Target, the cyclic-phosphate processing Receiver domain-containing protein from the Parcubacteria group: MKIWLDDQIDDQDAPERHAPEGWTGVRNFAEFKALIERAQQTGEPIETIDFDNDLGTDPEGALELDGHYILNWLKDTYPEYIVGEGISLRVHSRNIIENEAMRKDIELWRRHPQEVLEAKNRPNPWGEKEERK

Starting design, a 94-residue minibinder: MRRRRFRRFMEILRELARDREEVRRILKEYFGIDNERDLERVFLYVKEYTRYFELYMRLYEEEDDDDDEDFYEYLTVVAFHRYLRKIRRRYRRR

This is the structural model for those sequences.
Amino acid sequence: MKIWLDDQIDDQDAPERHAPEGWTGVRNFAEFKALIERAQQTGEPIETIDFDNDLGTDPEGALELDGHYILNWLKDTYPEYIVGEGISLRVHSRNIIENEAMRKDIELWRRHPQEVLEAKNRPNPWGEKEERK
Amino acid sequence: MRRRRFRRFMEILRELARDREEVRRILKEYFGIDNERDLERVFLYVKEYTRYFELYMRLYEEEDDDDDEDFYEYLTVVAFHRYLRKIRRRYRRR
Repeated sequence: MKIWLDDQIDDQDAPERHAPEGWTGVRNFAEFKALIERAQQTGEPIETIDFDNDLGTDPEGALELDGHYILNWLKDTYPEYIVGEGISLRVHSRNIIENEAMRKDIELWRRHPQEVLEAKNRPNPWGEKEERK
Repeated sequence: MRRRRFRRFMEILRELARDREEVRRILKEYFGIDNERDLERVFLYVKEYTRYFELYMRLYEEEDDDDDEDFYEYLTVVAFHRYLRKIRRRYRRR
């Protein structure tokens, strides 16, 4: 499966933002998360993920979590999709700074696959402090 | 070095997040964020970036050839500031 993350995949005025033929388009974190969880349950392999960063707002006007957040969520939840063999990770964001940041994150993590895989098992200091109070 | 500013900034965010009502008050008063969905997404972002920062600092210490140290500091601290500024700009336009 090839995943295209972009909030404009149905925008008639932006055909260049549509998912390529044969790719699965998702618009936001909720859709991306649901697709990843389904792939985990079915065992369907993920071949490629291509991220946009700016994902607009939801119907109520709140800012969607951006592609950089989603990339980090994937790293923390299913790091095998980041450092696993045979998966291509790409970024098509026109935000030059976030595009570079996301690509450098991927490069850094792939140079340290064991640390990335092990980080999933480390406690989140945020959650532990809240629970103890 | 700029690592101390990183750690201090992230520590402040974590301490603020212990008290959701205080963080909500600060975000509303200082950043102008009053949409409840935006507030919840900021909390999610801070929680995720706490783990991001911890991993980044561990890997940064292991990198032998890092001639872009300011860029990694930028990624950790400024990414969060950019998310907040995007939210704030949207409120100003409305």

The binder's long helix 3 runs from an acidic target loop (D58 to D66), past target Y69, to target L108 and H112. Binder helix 4 lies beside it, and the target's W126 flanks the site. All structures and binding outcomes here come from computation, not experiment. Mutations are always in the binder, and each mutant is compared with the parent, the best design up to that point.

## Mutant 1

F43->W, in helix 3, gives a predicted gain. The phenylalanine only grazes target W126, whereas the larger indole rests against it, and binder V23 joins the contact. Greater nonpolar contact around this target ring probably explains the gain. W43 is carried forward.

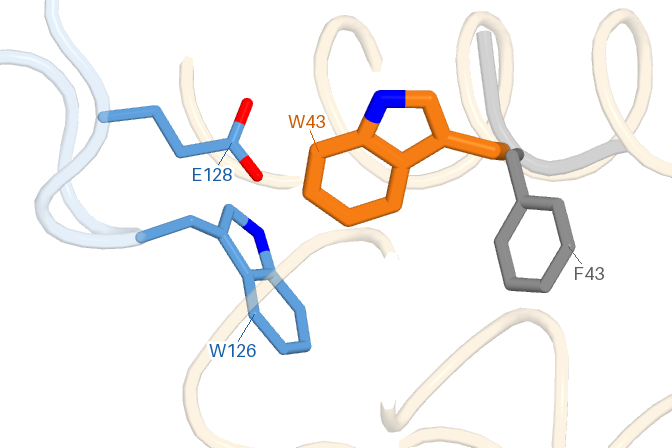
F43->W near target W126 and E128, with the old side chain gray, the new one orange and target residues blue. Each close-up shows one of several predicted models, with close polar atoms joined by dashes; the discussion ignores those that don't recur across predictions.

## Mutant 2

With D38->N, in helix 3, predicted affinity falls. The asparagine sits closer to target A62 and hydrogen-bonds to the backbone of target L63, so the local contacts do not explain the loss. Elsewhere, binder V23 and W43 both leave target W126, which may contribute. The parent keeps D38.

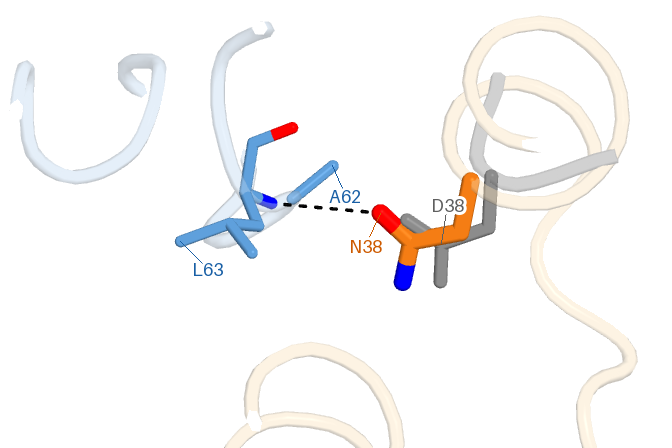
D38->N beside target A62 and L63.

## Mutant 3

Combining V23->F, K47->Y, R51->E and Y83->L causes a large predicted loss, and the complex cannot be modelled reliably. In the parent, K47 forms a salt bridge with target E130, and R51 with target D76 and E130. Glutamate at 51 would turn that attraction into repulsion. But V23 also touches target W126 and Y83 covers target L63 to D66, so no single mutation can be blamed.

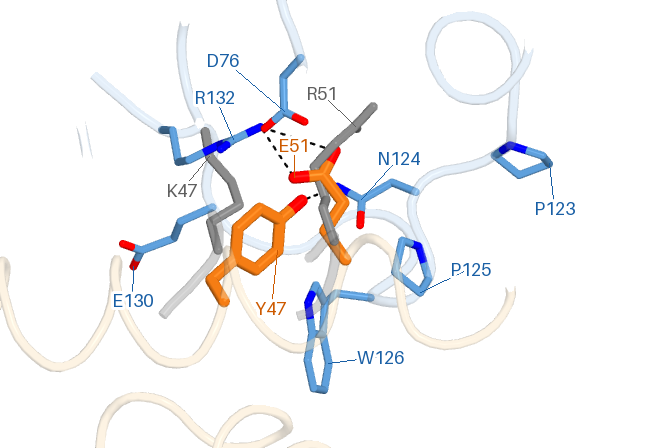
R51->E and K47->Y near target D76, N124, W126 and E130.

## Mutant 4

The predicted effect of L59->S is strongly negative, leaving the binder's placement uncertain. Near the end of helix 3, the leucine fits against target L108, H112 and E115. Serine is small and polar, and presumably cannot supply the same nonpolar surface.

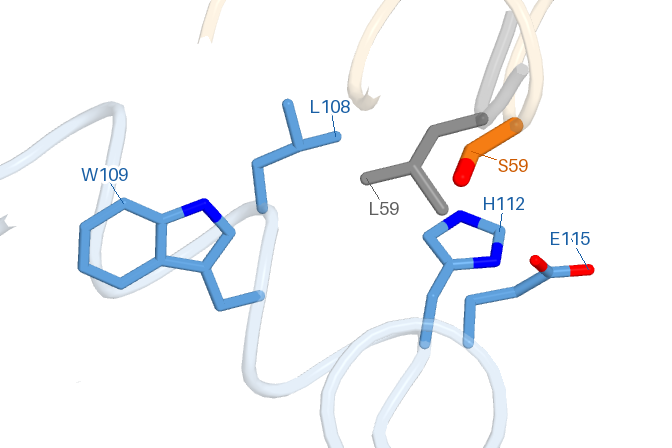
L59->S among target L108, W109, H112 and E115.

## Mutant 5

Predicted affinity falls steeply with R2->Y, R41->K, W43->Y and T50->A, and no dependable binding mode emerges. The parent's R2 has no lasting target contact, but R41 grips the acidic loop, W43 meets target W126, and T50 hydrogen-bonds to that same tryptophan. Both regions are disturbed at once, and their shares of the loss are unknown.

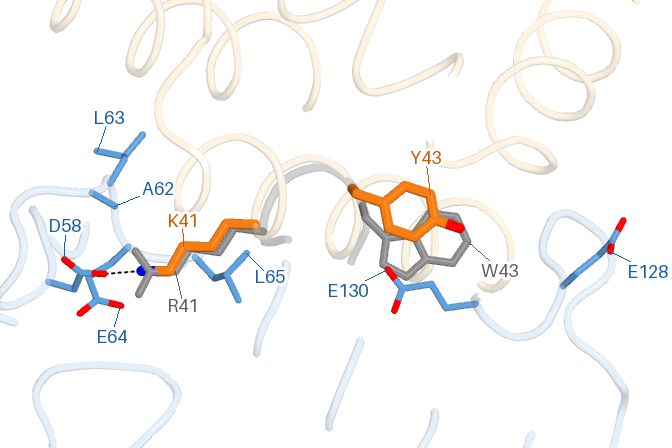
R41->K and W43->Y with target D58, A62 to L65, E128 and E130.

## Mutant 6

R37->H, early in helix 3, produces a predicted loss. Arginine forms salt bridges with target D58 and E60, while histidine manages only a hydrogen bond to E60. Being shorter and mostly neutral, it appears less suited to this acidic loop.

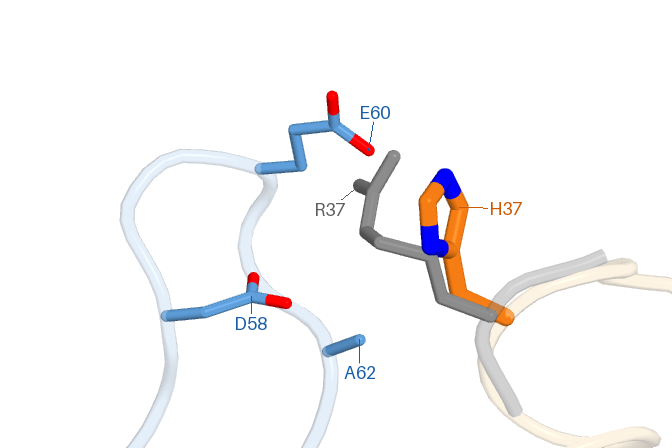
R37->H facing target D58, E60 and A62.

## Mutant 7

For L59->K the predicted loss is large, with no trustworthy model of the complex. The leucine's contacts with target L108, H112 and E115 are again at stake. Lysine has the length that serine lacks and could in principle pair with E115, yet it does not substitute. Together, these mutants suggest that position 59 needs nonpolar bulk.

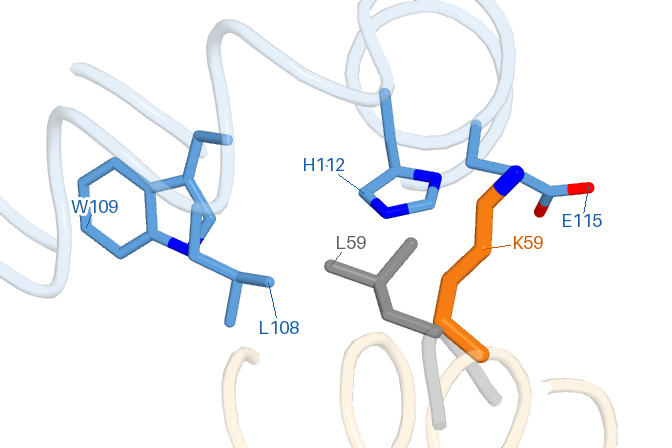
L59->K, laid onto the parent's pose, near target L108, H112 and E115.

## Mutant 8

With E48->Q, midway along helix 3, predicted affinity rises. The glutamate touches target Y69 but places its negative charge near target D76. Glutamine keeps the Y69 contact, hydrogen-bonds to that residue's backbone and reaches target N72. The likely benefit is that a side chain of similar shape removes a repulsion and supplies a hydrogen-bond donor. Q48 joins W43 in the parent.

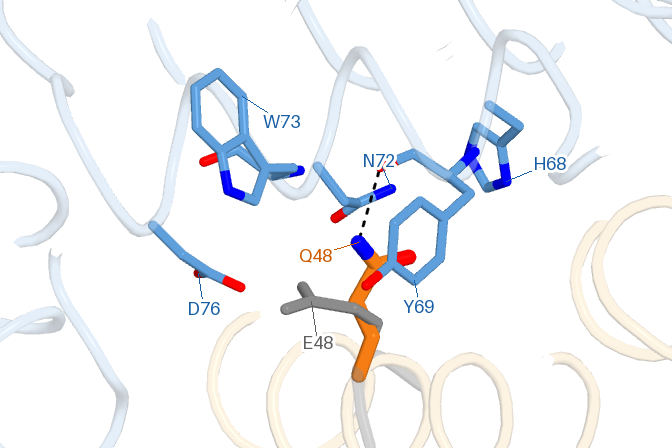
E48->Q beside target Y69, N72 and D76.

## Mutant 9

R41->K on its own has a negative predicted effect. Arginine forms salt bridges with target D58 and E64 and hydrogen-bonds to the backbone of target A62 and L63. Lysine retains the L63 bond and a contact with target L65, but loses the salt bridges. Charge alone seems insufficient, probably because the broad guanidinium group can serve several acceptors at once.

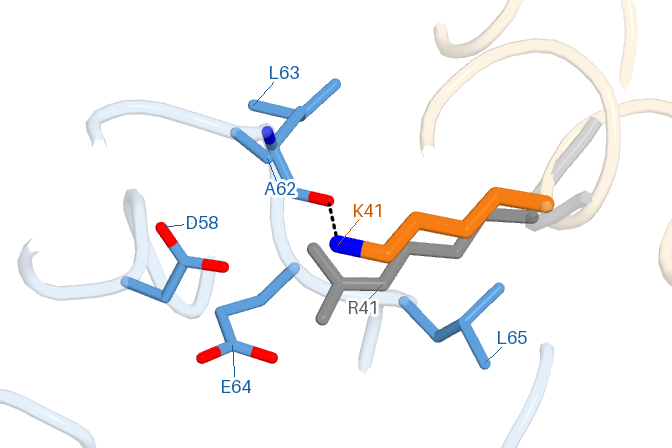
R41->K against target D58 and A62 to L65.

## Mutant 10

L13->I, R18->F, R51->Y and Y52->N together leave predicted affinity essentially unchanged. F18 and Y51 settle against target P125 and W126, while binder R14 and V23 withdraw from that area and I13 makes no steady contact. Position 52 exchanges target D105 and W109 for hydrogen bonds to target K75, D76 and R122. Gains and losses may cancel, and the parent is retained.

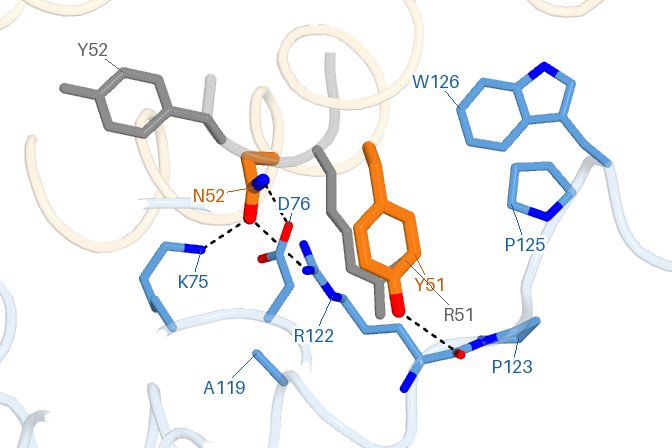
R51->Y and Y52->N near target K75, D76, R122, P125 and W126.

## Mutant 11

A predicted loss follows D38->L, F71->W, R82->K and I87->L. In helix 4, the ring at 71 shifts from target K104 to E100, and K82 lacks the arginine's salt bridge with target E98. L87 still meets target L63, while L38 stays clear of the target. Either helix 4 contact that disappears could matter, but neither is tested alone here.

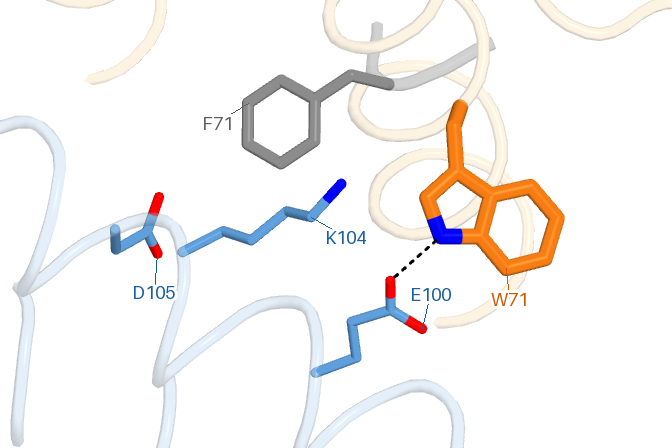
F71->W near target E100, K104 and D105.

## Mutant 12

The predicted effect of L44->A, Y52->Q, E63->Y and D67->L is positive. A44 still touches target Y69. Q52 hydrogen-bonds to target K75, and binder Y56 takes up hydrogen bonds with target D105 and W109, the former partners of Y52.

In the binder loop after helix 3, Y63 gives up the glutamate's salt bridge with target R111, but lies against target H112 and hydrogen-bonds to target E115. L67 adds a nonpolar contact with target L108 where the aspartate had none. The gain belongs to the set, and all four mutations are carried forward.

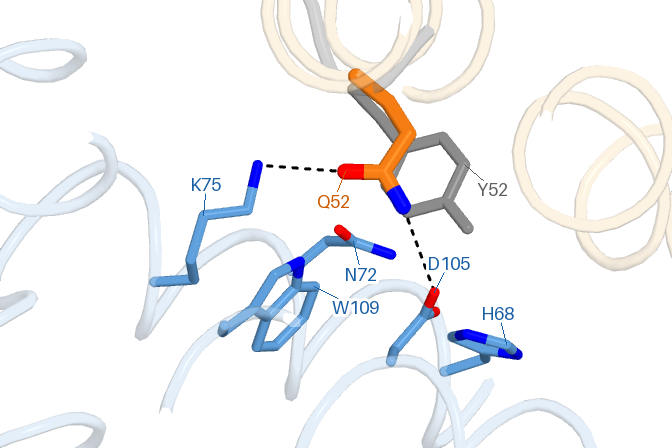
Y52->Q among target N72, K75, D105 and W109.

## Mutant 13

Predicted affinity falls with F71->L. The phenylalanine rests against target K104, whose long side chain offers a nonpolar surface, and leucine loses this contact. Since tryptophan also leaves K104 in mutant 11, the position seems to favor the particular size and shape of phenylalanine.

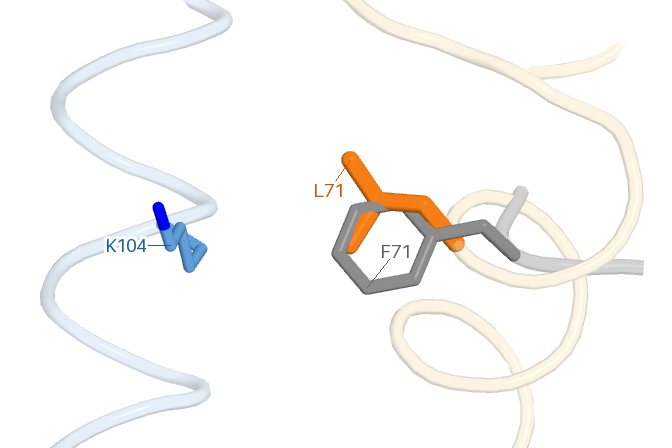
F71->L beside target K104.

## Mutant 14

R14->E, N35->T, R37->E and A79->L bring a large predicted loss. Positions 14 and 35 have only marginal target contacts to lose, and L79 engages target H68 less than alanine does. The clearest change is at 37, where salt bridges to target D58 and E60 give way to a like charge near D58. This reversal is a plausible cause, consistent with mutant 6, though it is not isolated.

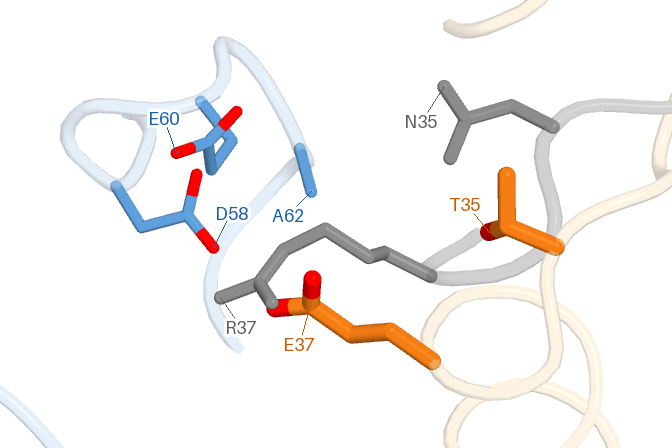
R37->E and N35->T near target D58, E60 and A62.

## Mutant 15

With L13->Y, D19->K, R51->E and Q52->F, predicted affinity drops sharply. K19 loses the salt bridge to target R132, F52 cannot make the hydrogen bond to target K75, and Y13 finds no partner. E51 pairs with target K129 but abandons target D76, N124 and A119. A new salt bridge apparently does not offset the combined losses.

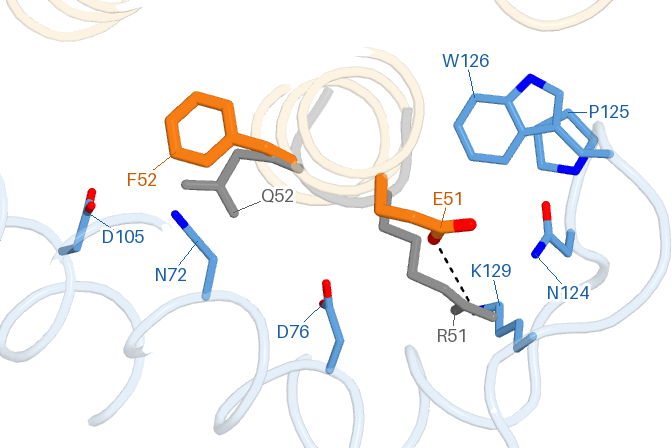
R51->E and Q52->F near target N72, D76, D105, N124 and K129.

## Mutant 16

The set A17->G, N35->L, E62->K and K86->P has a strongly negative predicted effect. Positions 17 and 35 are peripheral, and K62 replaces a repulsion from target E115 with a salt bridge. However, P86 loses the salt bridge to target E98 and most contact with target L63, and binder R37 disengages from the acidic loop. Proline lacks a backbone NH and may distort helix 4, although its role is not separated from the others.

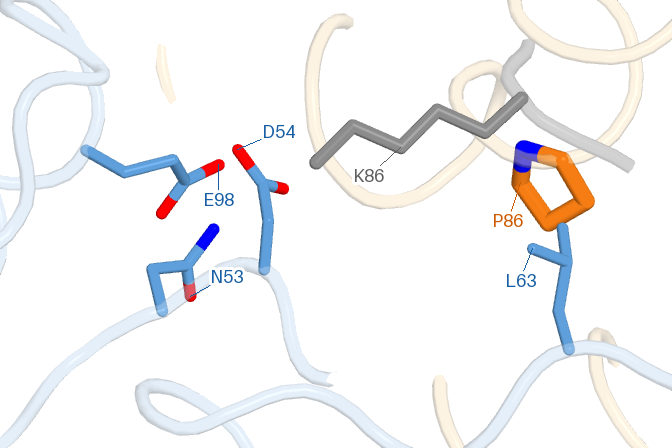
K86->P near target D54, L63 and E98.

## Mutant 17

D38->N, made in the present parent, gives a large predicted loss. Here the aspartate hydrogen-bonds to the backbone of target L63, while asparagine only touches target A62. Because asparagine does form that bond in mutant 2 and still fares worse, the bond cannot explain both results. The aspartate's charge may matter in a way the contacts do not reveal.

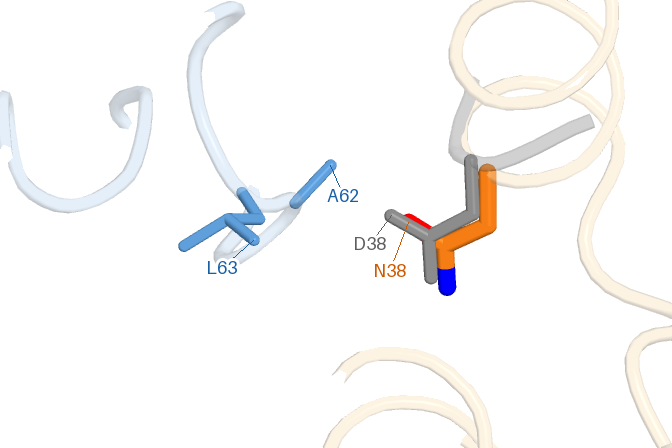
D38->N next to target A62 and L63.

## Mutant 18

Predicted affinity falls markedly with A17->F, K47->I, Q48->L and K86->Y. F17 gains contact with target W126, but I47 largely loses it. The salt bridges from binder K47 to target E130 and from binder K86 to target E98 vanish, and L48 cannot hydrogen-bond to the backbone of target Y69. As a group, these more hydrophobic residues seem to be poor replacements for specific polar pairings.

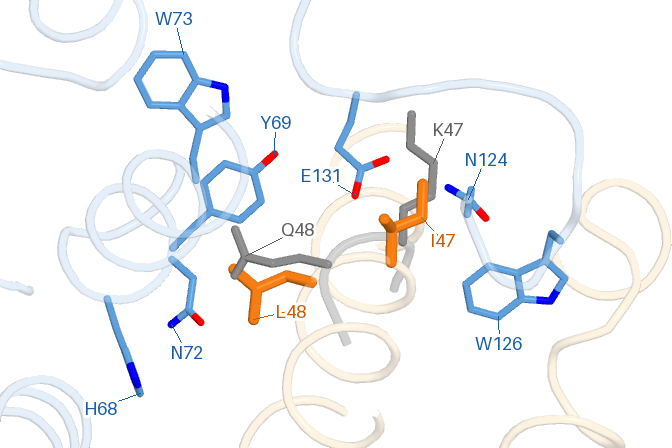
Q48->L and K47->I near target Y69, N72, N124 and W126.

## Mutant 19

Y63->F results in a predicted loss. The ring still lies against target H112 and E115, but without the hydroxyl it cannot hydrogen-bond to E115. That bond probably contributes to the tyrosine's value, although some distant contacts also shift. The parent keeps Y63.

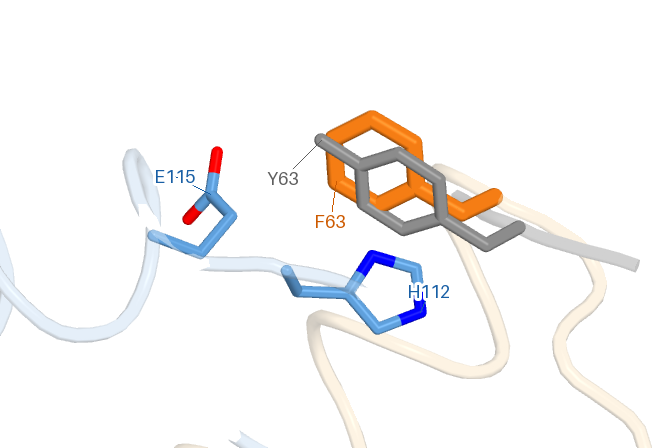
Y63->F beside target H112 and E115.

## The resulting design

The best design overall is mutant 12: MRRRRFRRFMEILRELARDREEVRRILKEYFGIDNERDLERVWAYVKQYTRQFELYMRLYEEYDDDLDEDFYEYLTVVAFHRYLRKIRRRYRRR

It carries F43->W, L44->A, E48->Q, Y52->Q, E63->Y and D67->L. Its interface is modelled with confidence, and its predicted binding is far better than that of the starting design.

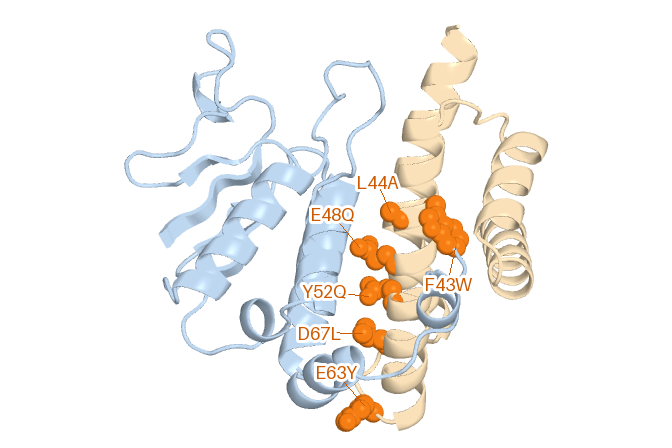
The final complex, with the target pale blue, the binder pale orange and side chains that differ from the start as orange spheres.

## What the target wants

At the target's acidic loop, the predictions favor arginine at binder positions 37 and 41, with aspartate at 38. Along helix 3, they favor tryptophan at 43 against target W126, neutral glutamine at 48 near target Y69 and D76, and leucine at 59 against target H112 and E115. Beyond that helix, binder Y63 supplies a ring and a hydroxyl for target H112 and E115, and binder F71 fits target K104.

Binder A44, Q52 and L67 are supported only as part of a set. The case for keeping K47, R82 and K86, which pair with target E130 or E98, also rests on combined mutations.

The predictions disfavor serine or lysine at 59, histidine at 37, lysine at 41, asparagine at 38, leucine at 71 and phenylalanine at 63. Less directly, they argue against glutamate at 37 or 51 and proline in helix 4. Even conservative substitutions can lower predicted affinity when they remove the group that meets the target.